# Shaping a nanobody against a RES domain-containing protein

A phenylalanine on one of the target's helices lay beneath side chains from all three binding loops (CDRs) of the starting nanobody. The target was a RES domain-containing protein from Cytophagales, possibly a single domain of it. Nothing was measured in a laboratory: all structures and outcomes here were computed.

Target sequence: MKVYRILKEPYWHDPLSVIGAEIAGGRWNPPGIGILYTSTSPALALLETMVHFPRVSYDQLPRLRLFTLDIPDGEVRWIHPDFLPADWAHPTALPITQQVLMEWLQHPVDFGLGLPSAVMDLSYNILLHPRHPLYQTITIVGEQNIALDKRLWTSS

Starting nanobody sequence: EVQLVESGGGLVQPGGSLRLSCAASGRISSRSVMGWFRQAPGQEREFVALILWGGGFTDYSDSAKGRFTISRDNAKNTVYLQMNSLKPEDTGVYFCAANNEDDPNKLYWGQGTQVTVSS

The two are predicted to dock like this:
């Protein structure tokens, strides 16, 4: 299946690196544990990237590249939002959501977990575990520079 | 595909206890997310409890907190709901639910088990 990842220019040389998530943490992993964040569509990958843009003018936005990854079919376990902690999408839930997957983060039996997006309802991101044996089977099947449509961005 | 079969429902007096079971079969693993929902007559189905991966995390509705305990036997792919201090407002059909691999926005559902709390 295809999954999508957008990276800012300094990180284009290693699209499968988990170092950023390991340093900063993410919604689903605490700092100290690296996980690859991907999205089920290019549009979702863009939305997930945009919510972390600096508050700058359009001409000062980071340059972006879209990576299309191919992963084995049937290796993603989906988590319905009704199974997540109350208010999981709200920033105050981060301490809980960073812990909820700890058993998988430490001992990955599944290659990937499909988790709902906090940015777009009915849409899913896929977390891929770098210590799972299938991680080495990920292939980059496309990469392209992308430009955000100027109508989608205002500095305030 | 996944099949879920609930059991353990029945009639109980207020303050009593029941233990519900949900046996899962098919394409389900010890890592699958499972939970309990309930539906009172004339009401929408509502969340009761969930359990994530190996029992590492549980969550409860406000009405269930302190009274209900969800647990899982991974060897049997069975999820339990221990219900204590039951109240008439807990009356309803209790459904087990699990992940749906074919549509991540949908769940597999059991047929339900009736719980009635009445004097």

Residues are numbered sequentially along each chain, without an antibody numbering scheme. The target's phenylalanine was F83, just beyond a strand running from R77 to I79 and the loop residue H80. Each design altered the working design, meaning the best so far, and was compared with it. All substitutions were in the binder.

## 1. N105M and K106S

In CDR3, N105 hydrogen-bonded to the target's H80, Y124 and L122 backbone, while K106 only grazed H80. Replacing them with methionine and serine was predicted to be harmful. M105 kept the backbone bond to H80 and packed against L122 and Y124, but lost the other hydrogen bonds. The missing amide was a plausible cause, although the paired substitutions could not be separated.

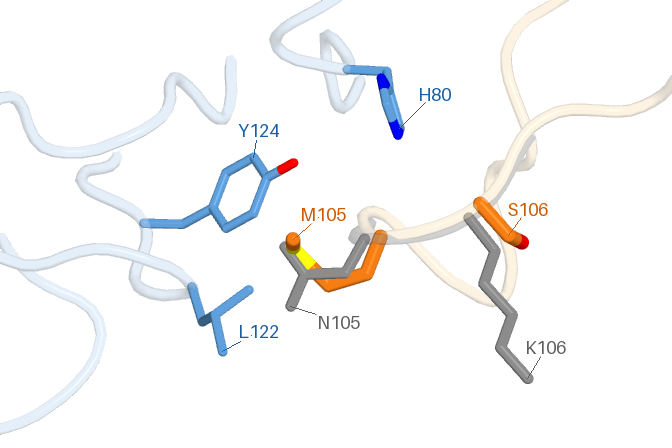
N105M and K106S are shown with old side chains in gray, new ones in orange, and the target's H80, L122 and Y124 in blue. These views use one predicted model apiece and draw its polar contacts as dashes; the text goes by what most predictions agree on, which may be fewer bonds.

## 2. N105D

Aspartate alone replaced N105, the partner of the target's H80, L122 and Y124. This design ranked far worse and gave no reliable binding pose. Aspartate resembles asparagine in shape, but it is charged and its side chain cannot donate a hydrogen bond, which probably made it a poor partner for the L122 backbone.

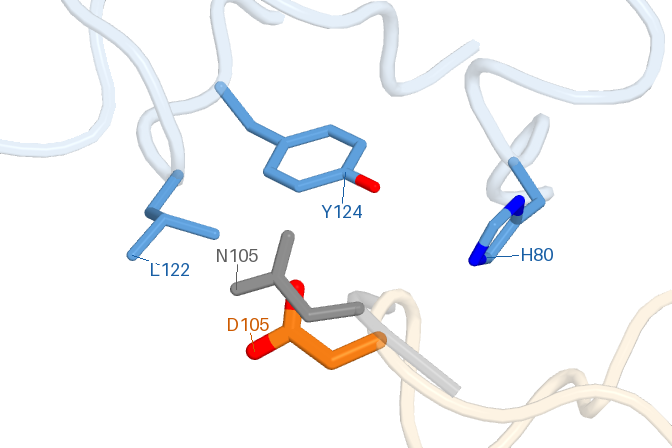
N105D is shown beside the target's H80, L122 and Y124.

## 3. M34L

M34 in CDR1 made only marginal contact with the target's F83. With leucine there, the design scored above the start and became the working design. L34 was just as peripheral, but the binder's S30 and S32 gained backbone hydrogen bonds to the target's R77. The binder's R31 lost both its unfavorable closeness to R77 and its salt bridge with D110. Leucine probably acted indirectly, by repositioning CDR1.

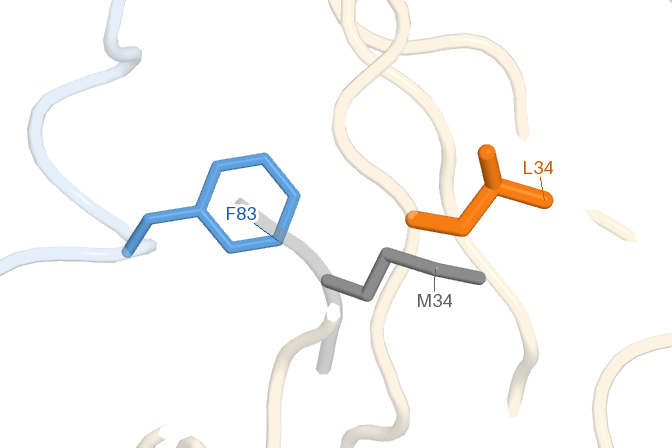
M34L is shown near the target's F83.

## 4. L52N and G56Y

In CDR2, L52 rested against the target's R77, and G56 scarcely reached E103. Asparagine and tyrosine at these positions were expected to hurt badly. N52 still met R77, and Y56 packed against the target's V109 and hydrogen-bonded to D110, but CDR1 lost its backbone bonds to R77. Either substitution might have displaced that loop, apparently costing more than the new contacts supplied.

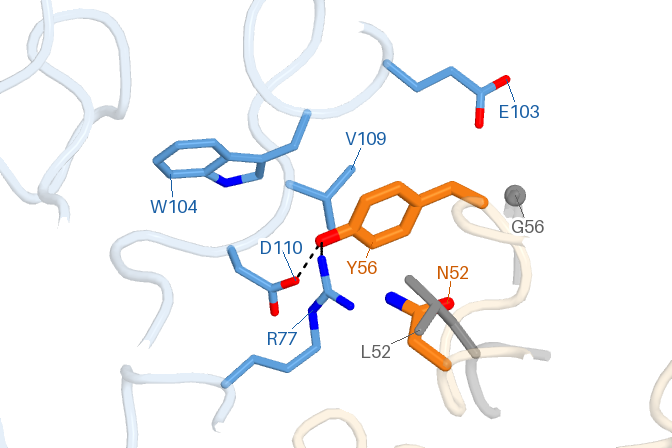
L52N and G56Y are shown with the target's R77, E103, W104, V109 and D110.

## 5. L52F

L52, lying against the target's R77, was next changed to phenylalanine alone. The design ranked far better, and the substitution was carried forward. F52 kept that contact and also reached the target's I79 and L113, suggesting that the larger ring filled a hydrophobic space that leucine could not. Elsewhere, the binder's R31 gained a salt bridge to E75, F57 packed against L101, and N105 again showed a hydrogen bond to Y124.

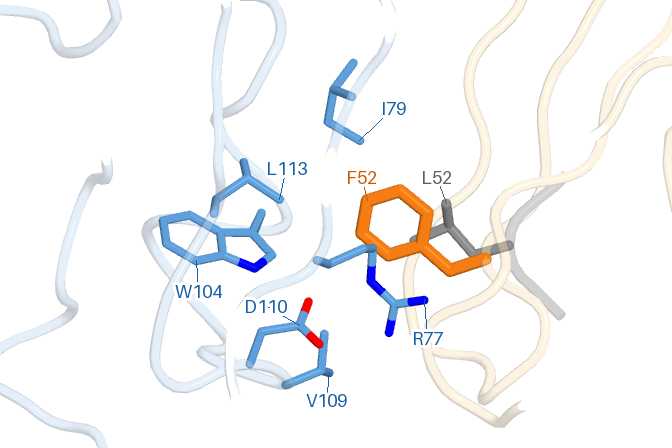
L52F is shown among target residues including R77, I79 and L113.

## 6. W53I

By this stage, W53 in CDR2 only brushed the target's R77. Isoleucine in its place was predicted to be harmless but brought no gain, and was not kept. I53 was equally remote, so the large ring seemed dispensable, even though the binder's F57 lost contact with the target's L101.

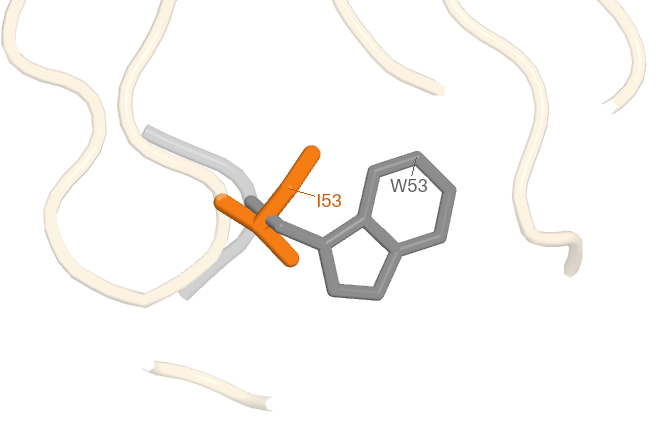
W53I is shown with no target residue close enough to be drawn.

## 7. V33T

V33 in CDR1 packed against the target's R77 and F83. Threonine, similar in shape but with a hydroxyl replacing a methyl group, scored far below the working design. T33 retained F83 but lost R77. In this setting, the hydroxyl may have been partly buried without a hydrogen-bond partner.

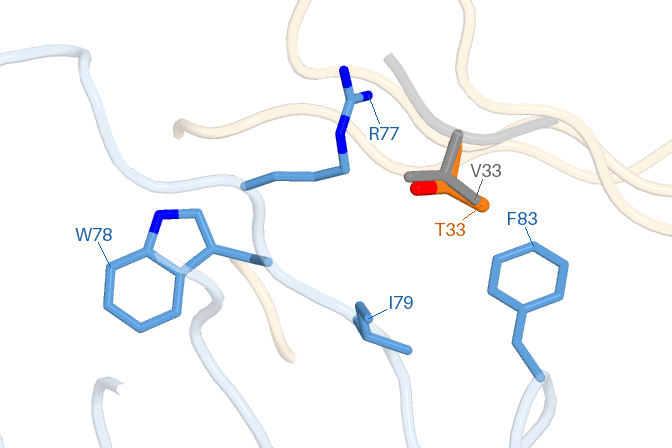
V33T is shown with the target's R77, W78, I79 and F83.

## 8. K106Y

K106 in CDR3 lay at the fringe of the target's H80. A tyrosine there ranked about level with the working design and was set aside. Y106 hardly touched H80 either, consistent with a position contributing little. The hydrogen bond from the binder's N105 to the target's Y124 disappeared, suggesting that this bond was not essential.

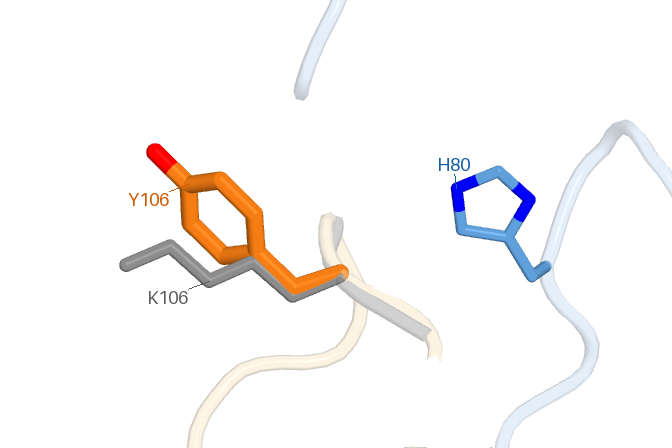
K106Y is shown near the target's H80.

## 9. R31L and N100L

R31 in CDR1 contacted the target's G74, formed a salt bridge with E75 and made a backbone hydrogen bond to R77. N100 in CDR3 had no consistent target contact. Changing both to leucine was predicted to be helpful, and both entered the working design.

L31 gave up the arginine's contacts, and L100 made no lasting ones. However, the binder's S32 gained a hydrogen bond to the target's W78 backbone, N99 gained one to the H80 backbone, and V33 packed against I79. A closer fit along the strand may explain the gain, which could not be assigned to either leucine alone.

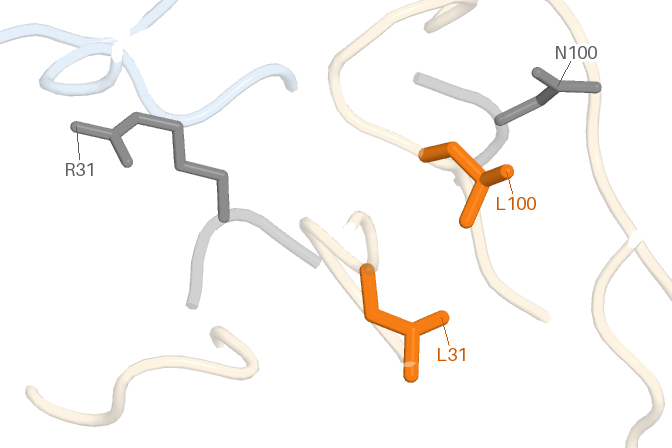
R31L and N100L are shown with the old binder laid onto the new pose and no target residue close enough to be drawn.

## 10. F57L

F57 in CDR2 lay against the target's helical residues L101 and E103. Leucine was expected neither to help nor to hurt, so phenylalanine stayed. L57 preserved both contacts, and the binder's T58 added a backbone hydrogen bond to E103. A smaller hydrophobic side chain appeared sufficient here.

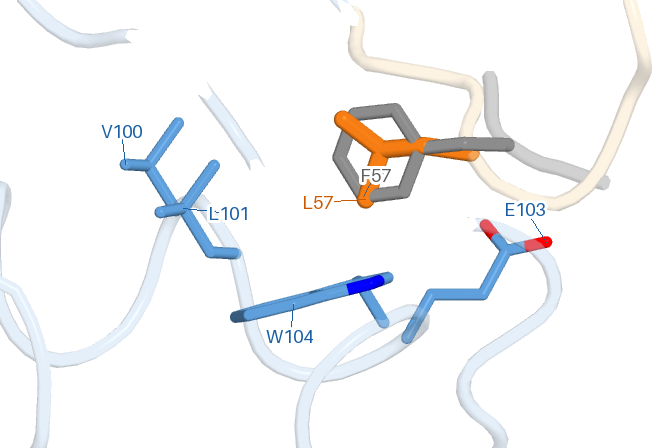
F57L is shown with the target's V100, L101, E103 and W104.

## 11. E101Q

E101 in CDR3 packed against the target's W78. Its uncharged counterpart, glutamine, scored about the same and was not adopted. Q101 kept the packing and added a backbone hydrogen bond to W78. The negative charge seemed unnecessary, in keeping with the absence of its original salt bridge to the target's R77.

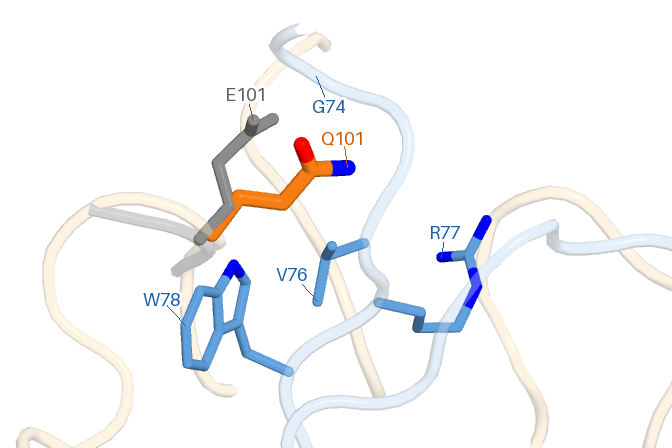
E101Q is shown with the target's G74, V76, R77 and W78.

## 12. L107D

L107 in CDR3 nestled against the target's H80, D82 and F83. Aspartate was predicted to be very harmful, and the complex could not be modelled with confidence. The substitution probably removed useful hydrophobic packing while placing a negative charge beside D82.

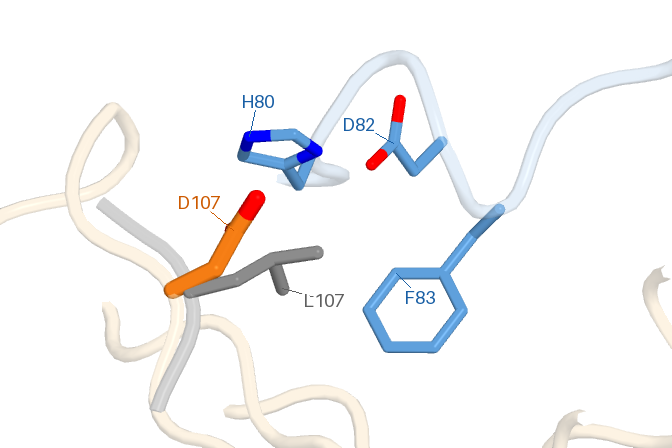
L107D is shown laid onto the earlier design's pose, with the target's H80, D82 and F83.

## 13. L107F

Phenylalanine then replaced L107 against the target's H80, D82 and F83. This design ranked far worse. F107 touched the same residues, but the binder's N105 lost its backbone bond to H80 and its packing against Y124. The ring probably crowded CDR3 out of position, so size appeared to matter as well as hydrophobicity.

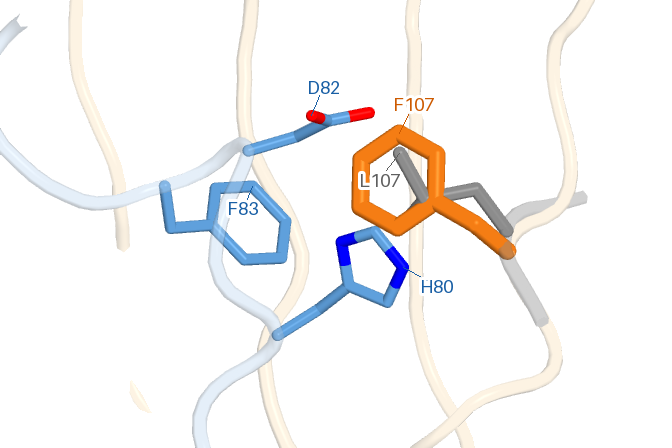
L107F is shown against the target's H80, D82 and F83.

## 14. V33T and E101S

V33 now contacted the target's R77, I79 and F83, while E101 rested on W78. With threonine and serine in their places, the design ranked about the same and was not kept. T33 packed only against F83 but hydrogen-bonded to the W78 backbone, and S101 traded its packing for a backbone bond to W78.

Finding a partner for its hydroxyl may explain why threonine was tolerated here, unlike in design 7. That difference could have come from E101S or from the leucines added in design 9.

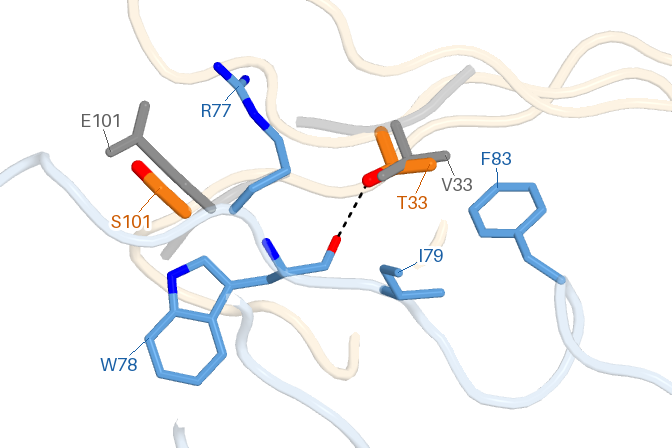
V33T and E101S are shown with the target's R77, W78, I79 and F83.

## 15. E101Y

Tyrosine took the place of E101 alongside the target's W78, and the design scored below the working design. Y101 made a backbone hydrogen bond to W78 without packing against it, and the binder's N99 lost its bond to the H80 backbone. Design 14 had tolerated those same losses, so the contacts did not explain the decline. Tyrosine's bulk may have been responsible.

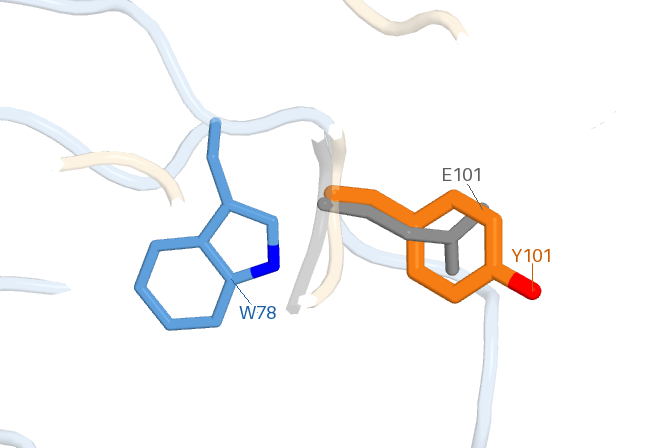
E101Y is shown beside the target's W78.

## 16. S32Y

S32 in CDR1 hydrogen-bonded through its backbone to the target's R77 and also bonded to the W78 backbone. Tyrosine was expected to hurt severely, and no dependable pose emerged. Although both side chains carry a hydroxyl, tyrosine holds it much farther out and was probably too large to sit so close to the strand.

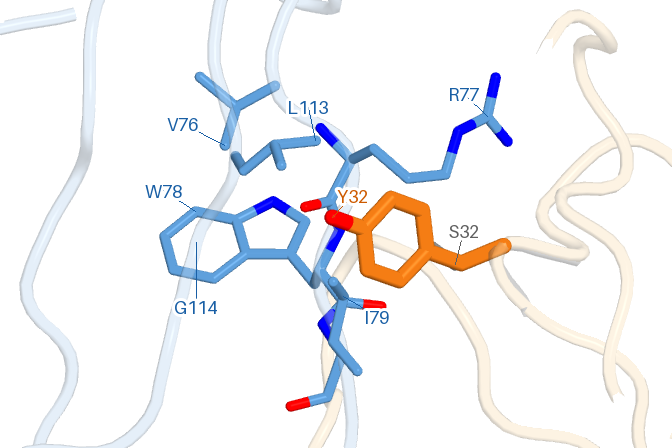
S32Y is shown laid onto the earlier design's pose, with target residues including R77, W78, I79 and L113.

## 17. L50Y

L50 in CDR2 packed against the target's F83. Exchanging it for tyrosine ranked worse. Y50 still contacted F83, leaving no obvious explanation in the contacts, though a larger, more polar side chain may have fitted this hydrophobic patch less well.

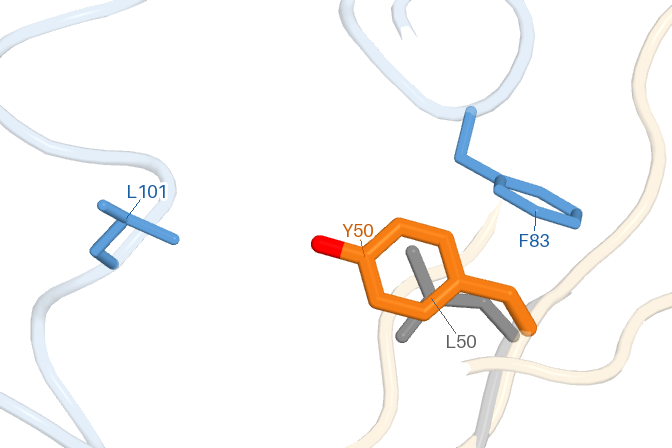
L50Y is shown with the target's F83 and L101.

## 18. T58S

T58 in CDR2 was only just within reach of the target's E103. Serine was predicted to be harmless, with no advantage, and threonine remained. S58 was similarly peripheral, so the lost methyl group probably contributed little.

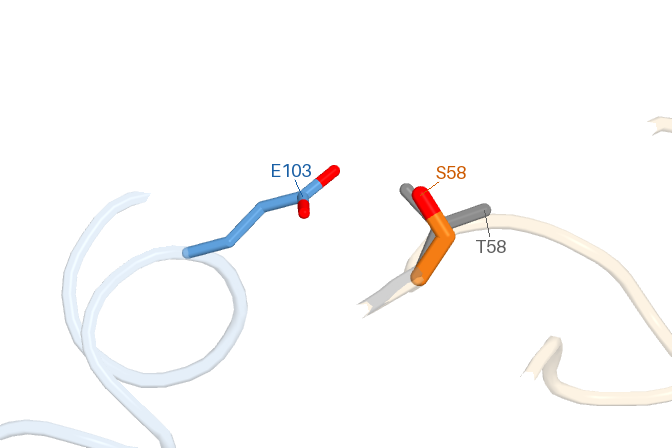
T58S is shown near the target's E103.

## What the predictions favor for this target

The best design overall was design 9, carrying R31L, M34L, L52F and N100L. It ranked far better than the start, with a confidently predicted interface.

Final nanobody sequence: EVQLVESGGGLVQPGGSLRLSCAASGRISSLSVLGWFRQAPGQEREFVALIFWGGGFTDYSDSAKGRFTISRDNAKNTVYLQMNSLKPEDTGVYFCAANLEDDPNKLYWGQGTQVTVSS

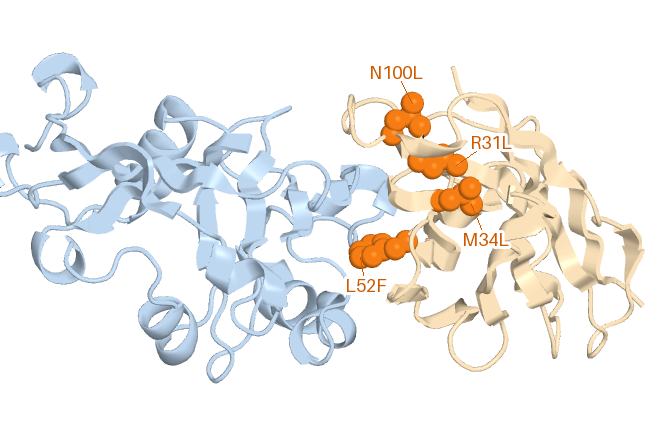
The final complex is shown with the target in pale blue, the binder in pale orange and the side chains that differ from the start as orange spheres.

The predictions favored close hydrogen bonding along the target's R77 to H80 stretch, flanked by well-fitted hydrophobic groups. On the binder, this meant a small serine at 32 and a neutral amide at 105, facing the target's L122 and Y124, supported by N99 and P104. Phenylalanine at binder position 52 suited the target's R77, I79 and L113. Around the target's F83, the favored binder residues were leucines at 50 and 107 and valine at 33, where threonine was tolerated only in one setting. Leucine at 34, and the leucine pair at 31 and 100, appeared to help indirectly.

Binder positions 53, 57, 58 and 106 accepted the replacements tried, and 101 needed no charge. The predictions argued against aspartate at 105 or 107, aromatic bulk at 32, 50, 101 or 107, and combining L52N with G56Y.